Engineer: The surface our binder covers spans helices, strands and loops of a CobE/GbiG C-terminal domain-containing protein from Nostocales, mixing hydrophobic patches with charged side chains.

The target is: MVWSNLWVGFGCQSGVSHHLITAAINQVFQENKLEQKIITGIATIDTKASEPGLVEFCRLLELPIKTFSAELLAHVAVPHPSQMIATKVGTASVAEAAAILAASANEKQQFGVKLLVPKQIFRLPGEPGVVTIAIAYSTDLKT

The starting minibinder, 72 residues long, is: SLSVIEMMQIANKVSIKNSKDFSDELFALEVSISEFDKEGDDSEKALKKMFNKFLSNSSESFRKKHQEALNQ

The predicted pose of the binder on its target:
């Protein structure tokens, strides 16, 4: 029996610290009454996969990183991008799209993926940078 | 001085098709759109404020390149 796959989708400005990433995930999980031990892995866009702060966070927590191209992320249905700008520019919600794709073992006829926590934008006073966090999971049973 | 059309042309430069060259700008654009969607105001004035926030969150070189046009 395969239980839910809970993936944390992640976006950031270049150069964000491990401290900022840790604080963001701690706060998002606390606010949603979730335990970090349930995390299956971190999902992000391929251009951010080598961010030193993210690599360190995942190394310390022994979490896999799953990456996706910008083109693949752009085709994921996500809630409520601004229709005027997002439609004309094709900007993806990286954190939400990556979380959804990582939680989706097979996109065909899959209806068990849910966006548990929509994108949260996190800044920390005294630390430069911005991160985005989203959480998706699947309850589909696999054989 | 910067029209909505010109703002869209600049944003289109950072689109997913160019994401390797503009990964920080793509992120900054996403964040500004998300924060602005919370306000529910889609007027031209609100769009210009959102675009200004996008530039302020972009790389310094990208921001300086386009900032003069935004100052009327």
């Amino acid at each position: 029996m395969v239980w839910s796959n809970l993936w944390v989708g992640f976006g950031c400005q270049s150069g964000v610290s491990h401290h900022l990433i840790t604080a963001a995930i701690n706060q998002v999980f606390q606010e949603n009454k979730l335990e970090q031990k349930i995390i299956t892995g971190i999902a992000t866009i391929d251009t951010k996969a080598s961010e030193p702060g993210l690599v360190e966070f995942c190394r310390l927590l022994e979490l896999p990183i799953k990456t996706f191209s910008a083109e693949l992320l752009a085709h994921v249905a996500v809630p409520h991008p601004s229709q005027m700008i997002a439609t004309k520019v094709g900007t993806a919600s990286v954190a939400e799209a990556a979380a959804i794709l990582a939680a989706s073992a097979n996109e065909k006829q899959q209806f068990g993926v849910k966006l548990l926590v929509p994108k949260q934008i996190f800044r920390l006073p005294g630390e430069p940078g911005v991160v985005t966090i989203a959480i998706a999971y699947s309850t589909d049973l696999k054989t | 001085s910067l029209s909505v059309i010109e703002m869209m042309q600049i944003a289109n430069k950072v689109s997913i098709k160019n994401s390797k060259d503009f990964s920080d700008e793509l992120f900054a654009l996403e964040v500004s759109i998300s924060e602005f969607d919370k306000e529910g105001d889609d007027s031209e004035k609100a769009l210009k404020k959102m675009f200004n926030k996008f530039l302020s969150n972009s790389s310094e070189s990208f921001r300086k390149k386009h900032q003069e046009a935004l100052n009327q």

Analyst: Every structure and binding outcome here is computed, and none is measured.

Engineer: The first candidate has isoleucine in place of Met8, valine in place of Ile33 and aspartate in place of Ser34. Binder Met8 and Ile33 touch target Ile85, and Ser34 hydrogen-bonds to target Lys119. What is the expected effect?

Analyst: Much weaker predicted binding, with no reliable pose. Reshaping both contacts with target Ile85 may contribute, but no change is isolated. The starting design remains the current lead.

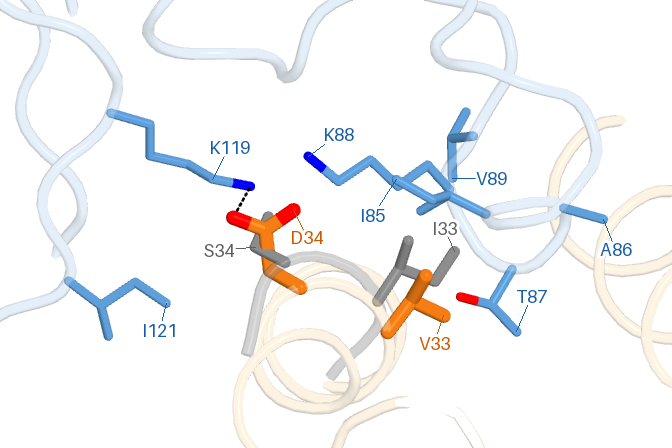
Aspartate in place of Ser34 and valine in place of Ile33 near target Ile85 and Lys119, with old side chains gray, new ones orange and target residues blue. Dashes in these pictures mark polar contacts in a single prediction; the discussion ignores those that don't recur across predictions.

Engineer: Next come phenylalanine in place of Ala11, serine in place of Val31 and glutamate in place of Asp37. The originals touch target Val89, Ile121 with Val130, and Ser82, respectively. Should this bind worse?

Analyst: No, it is predicted to bind far better and becomes the current lead. The pose shifts, and binder Glu37 hydrogen-bonds to the backbone of target Met84, Ile85 and Ala86, while binder Gln9 bonds to that of target Lys88. Binder Phe11 and Ser31 make no steady contact. Glutamate's extra reach plausibly lets it cap the start of a target helix, where free backbone amides suit a negative charge.

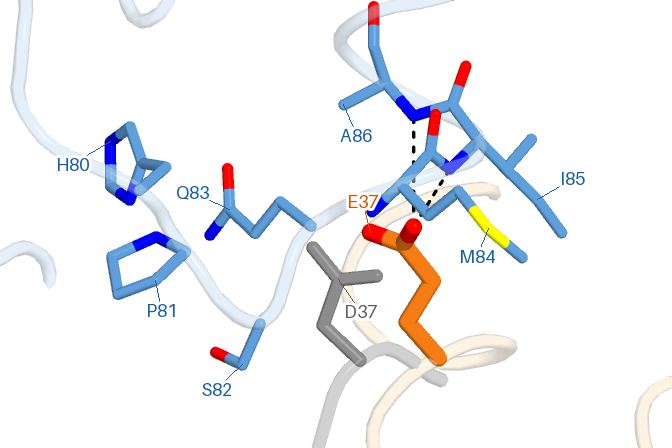
Glutamate in place of Asp37 near target Ser82, Met84, Ile85 and Ala86.

Engineer: Consider threonine in place of Asn12, histidine in place of Ile16 and tyrosine in place of Asp24. Asn12 meets target Gly90 and Thr91, and Ile16 target Ala70 and Glu71. Asp24 hydrogen-bonds to target Ser14 and forms a salt bridge with target Lys48. How does this fare?

Analyst: Far worse in the prediction. No dependable pose emerges, perhaps because three contact points change together.

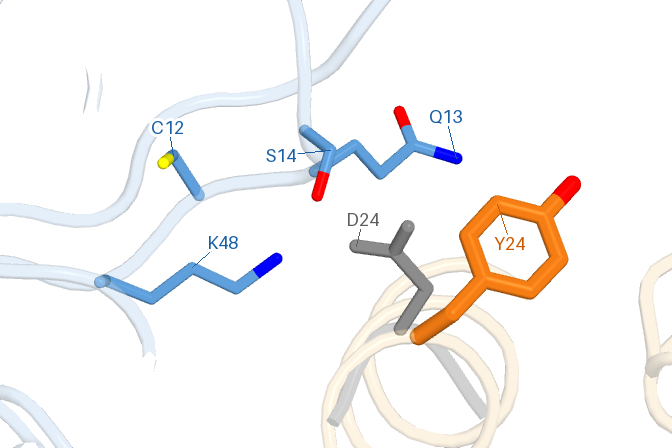
Tyrosine in place of Asp24, overlaid on the earlier pose near target Ser14 and Lys48.

Engineer: Does lysine in place of Ile16 alone, beside target Ala70 and Glu71, compromise binding?

Analyst: Yes, predicted binding suffers greatly, and the binder cannot be placed confidently. Despite the nearby glutamate, this spot seems to prefer hydrophobic packing to a flexible positive charge.

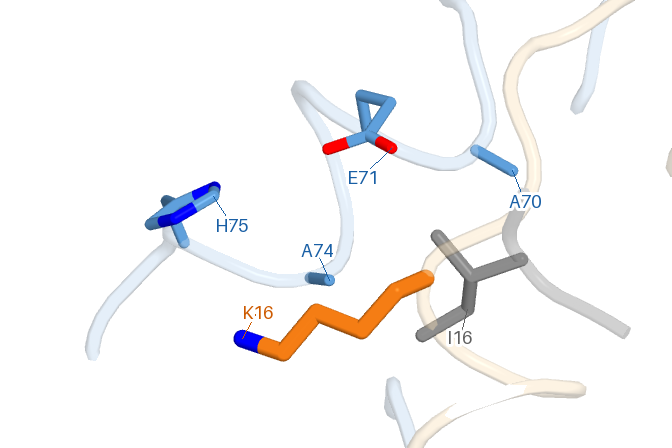
Lysine in place of Ile16, overlaid on the earlier pose near target Ala70 and Glu71.

Engineer: Suppose we have leucine in place of Ile5, leucine in place of Glu30 and methionine in place of Ile33. Both isoleucines touch the target helix around Ile85 and Val89. Glu30 pairs with target Lys119 and hydrogen-bonds to the backbone of target Val94. Is this a poorer binder?

Analyst: Yes, a much poorer one as modelled, with no settled pose. Leucine cannot make Glu30's polar bonds, which is one possible cause.

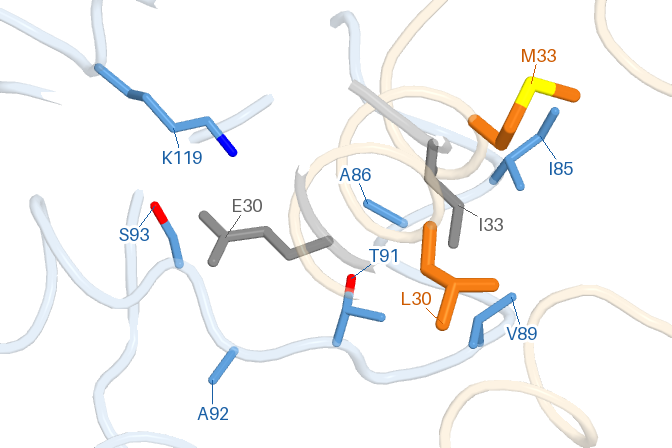
Leucine in place of Glu30 and methionine in place of Ile33, overlaid on the earlier pose near target Ile85 and Lys119.

Engineer: Take serine in place of Leu29, histidine in place of Glu30 and valine in place of Lys38. Leu29 rests on target Thr91, Glu30 pairs with target Lys119, and Lys38 grazes target Ile121. Keep or toss?

Analyst: Toss, since predicted binding falls sharply. The pose is uncertain, though losing both an acid and a hydrophobic contact could explain the fall.

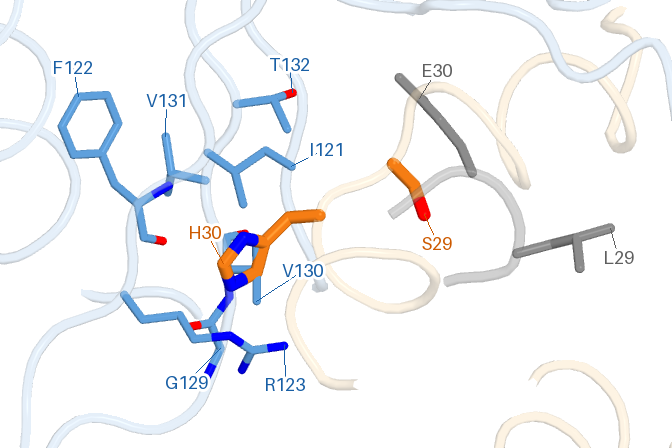
Histidine in place of Glu30 and serine in place of Leu29, overlaid on the earlier pose near target Ile121 and Val130.

Engineer: What should we expect from tyrosine in place of Asn18, valine in place of Ser31 and glutamate in place of Lys45? None of the outgoing residues steadily touches the target.

Analyst: Binding is expected to improve, making this the current lead. The restored Val31 sits against target Ile121 and Val130, while the other two remain out of contact. Covering that hydrophobic patch is the likeliest reason, although it is not isolated.

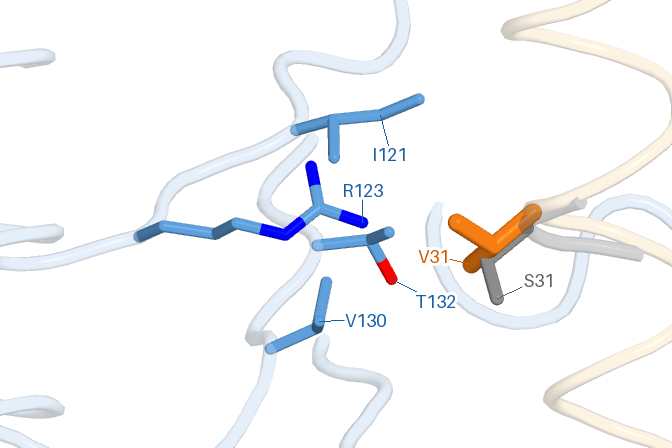
Valine in place of Ser31 near target Ile121 and Val130.

Engineer: Should aspartate in place of Glu60, which lies in the binder's fourth helix without steady target contact, weaken binding?

Analyst: No, predicted binding is about the same, presumably because aspartate also stays clear of the interface. The current lead keeps Glu60.

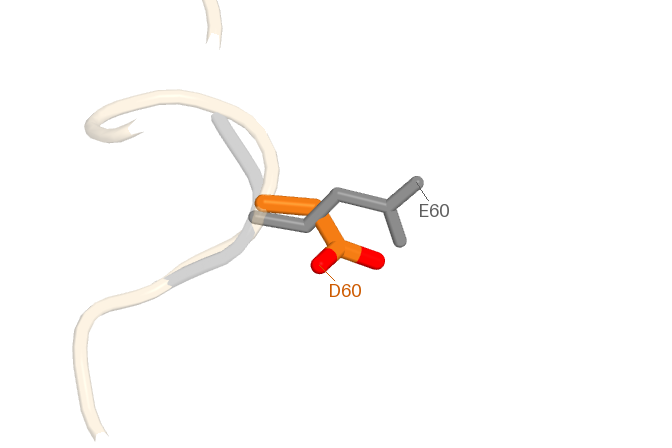
Aspartate in place of Glu60, with no target residue close enough to draw.

Engineer: How about phenylalanine in place of Ile5, tyrosine in place of Asp24 and tyrosine in place of Phe36? Ile5 touches target Lys88 and Val89, Asp24 target Ser14 and Lys48, and Phe36 target Ile85.

Analyst: It is predicted to fare far worse, with no trustworthy pose. All three side chains grow, so crowding is possible.

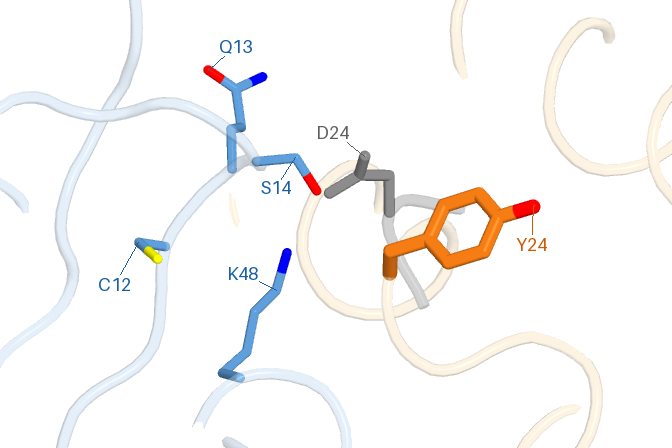
Tyrosine in place of Asp24 near target Ser14 and Lys48.

Engineer: Tell me if leucine in place of Asp24 alone, at that contact with target Ser14 and Lys48, compromises binding.

Analyst: It does, by prediction. Leucine only brushes target Ser14, without the hydrogen bonds or salt bridge. Binder Ile5 and Val31 lose contacts too, although Leu26 gains target Ile45. A hydrophobic group probably suits these polar loops poorly.

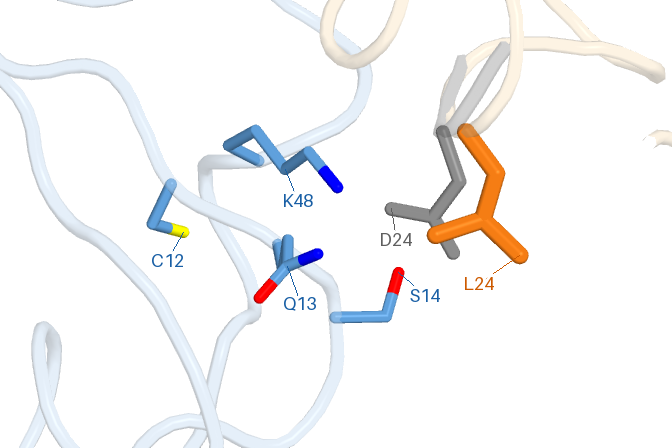
Leucine in place of Asp24 near target Ser14 and Lys48.

Engineer: Would histidine in place of Asp24, facing those same partners, make a poorer binder?

Analyst: No, it is modelled as about equally good, and the current lead stays. Histidine merely skims target Gln13, so aspartate's bonds appear dispensable. Polarity may distinguish histidine from leucine, but the contacts do not explain the tie.

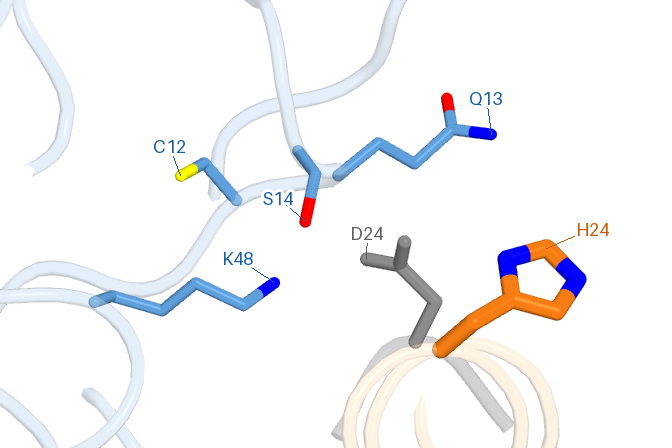
Histidine in place of Asp24 near target Gln13, Ser14 and Lys48.

Engineer: Now we have phenylalanine in place of Gln9, tyrosine in place of Ser23 and phenylalanine in place of Glu37. Ser23 touches target Thr47, while Gln9 and Glu37 bond to the target backbone at Lys88 and Met84 through Ala86, respectively. Keep or toss?

Analyst: Toss, as computed binding is far worse. Both phenylalanines lie against target Val89, and Tyr23 gains a backbone bond to target Cys12 plus nearby packing. Those gains apparently cannot offset the lost bonds to the helix.

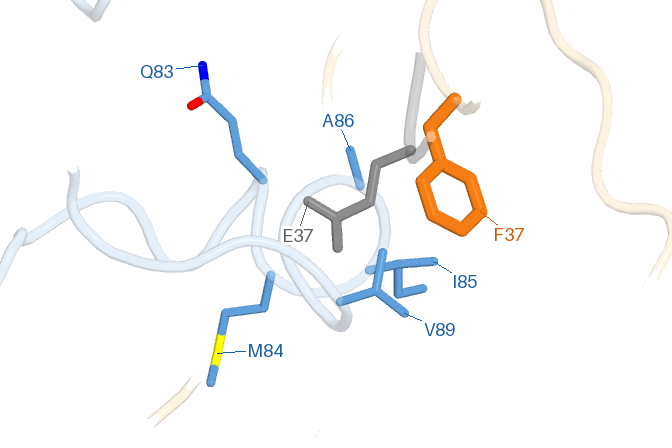
Phenylalanine in place of Glu37 near target Met84, Ile85 and Val89.

Engineer: What is expected from isoleucine in place of Asp24, tyrosine in place of Phe27 and isoleucine in place of Leu29? Asp24 meets target Ser14 and Lys48, and Leu29 target Thr91. Phe27 nestles among target Gly11, Cys12, Gln13, Val130 and Thr132.

Analyst: A large predicted loss, with no reliable placement. Tyrosine's hydroxyl may fit that pocket badly, but the other changes could also be responsible.

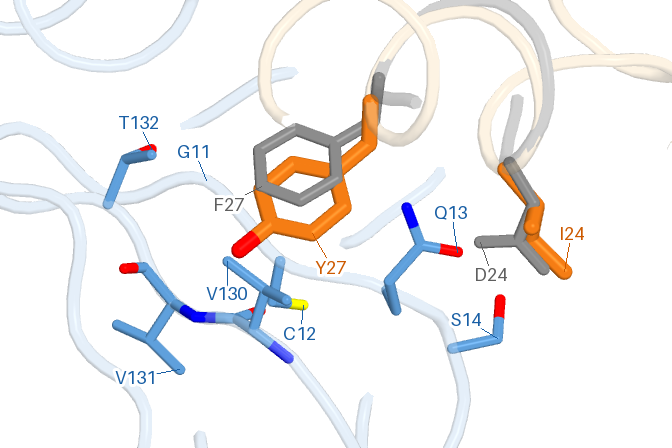
Tyrosine in place of Phe27 and isoleucine in place of Asp24, overlaid on the earlier pose near target Cys12, Ser14 and Val130.

Engineer: Consider glutamine in place of Ser23, tyrosine in place of Asp24 and methionine in place of Glu30. Their present target partners include Thr47, Lys48 and Lys119, respectively. Should it bind worse?

Analyst: Yes, far worse by prediction, and the pose is unresolved. Removing both acids while adding bulk may be too disruptive.

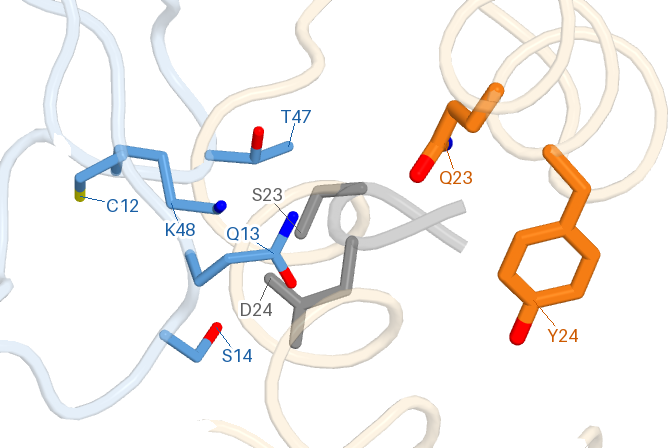
Tyrosine in place of Asp24 and glutamine in place of Ser23, overlaid on the earlier pose near target Ser14, Thr47 and Lys48.

Engineer: How does the binder fare with leucine in place of Ile16, tryptophan in place of Glu30 and isoleucine in place of Ser34? Ile16 touches target Ala70 and Glu71, and the others bond to target Lys119.

Analyst: Much worse, as modelled. Leu16 retains only target Glu71, Trp30 lies on target Ala92 and Ser93, and Ile34 on target Lys119 and Ile121. Packing seems a poor substitute for the polar bonds, even though binder Glu37 now pairs with that lysine.

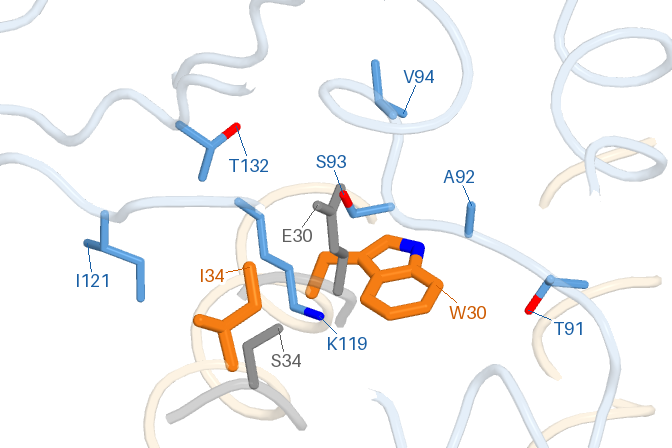
Tryptophan in place of Glu30 and isoleucine in place of Ser34 near target Ser93, Lys119 and Ile121.

Engineer: Take methionine in place of Asn12, methionine in place of Leu29 and arginine in place of Glu30. Asn12 bonds to target Gly90, Leu29 touches target Thr91, and Glu30 bonds to target Val94 and Lys119. Is binding compromised?

Analyst: Yes, severely in the prediction. Met12 touches target Val89 and Thr91 without the backbone bond, and Met29 loses steady contact. Arg30 hydrogen-bonds to target Thr91 and Ala92, but the salt bridge is gone. A positive charge near target Lys119 probably contributes.

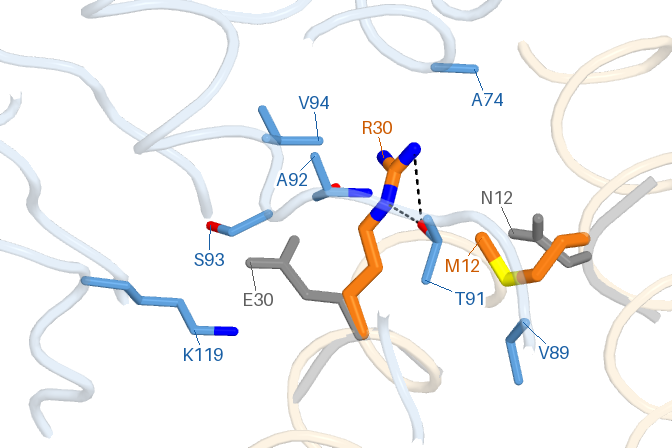
Arginine in place of Glu30 and methionine in place of Asn12 near target Thr91, Ala92 and Lys119.

Engineer: Suppose we have alanine in place of Phe11, which has no steady target contact. Would binding be poorer?

Analyst: No, it is predicted to be better, and this becomes the current lead. Alanine makes no steady contact either, but binder Leu26 gains target Ile45 and Phe27 gains target Val131, while Ile5 loses target Lys88 and Val89. Removing the ring may let the helices settle differently.

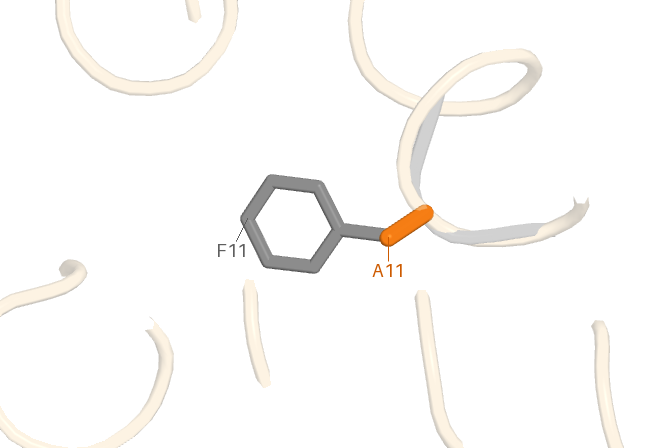
Alanine in place of Phe11, with no target residue close enough to draw.

Engineer: Which design is best overall?

Analyst: That last candidate: SLSVIEMMQIANKVSIKYSKDFSDELFALEVSISEFEKEGDDSEEALKKMFNKFLSNSSESFRKKHQEALNQ

Its modelled interface is confident, and its predicted binding is far better than the start's. With binder positions 11 and 31 restored, it carries only tyrosine in place of Asn18, glutamate in place of Asp37 and glutamate in place of Lys45. Of these, only Glu37 steadily touches the target.

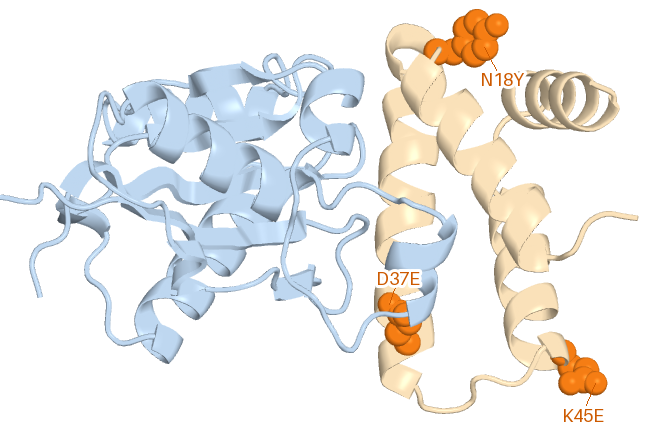
The final complex, with the target pale blue, the binder pale orange and side chains that differ from the start as orange spheres.

Engineer: So what does this target want from a binder?

Analyst: The predictions favor a second helix with Glu37 reaching the backbone of target Met84 and Ile85, Glu30 and Ser34 meeting target Lys119, and Phe27 and Val31 covering the strands around target Val130. Hydrophobic binder residues, including Met8, Ile33 and Phe36, cover target Ile85 and Val89, while binder Gln9 and Asn12 supply amides for backbone bonds. Most of this is inferred from grouped changes.

Single changes favor isoleucine over lysine at binder position 16, alanine over phenylalanine at 11, and aspartate or histidine over leucine at 24. The predictions generally discourage trading polar contacts for hydrophobic bulk, and every candidate that replaces binder Glu30 fares far worse, though always alongside other changes.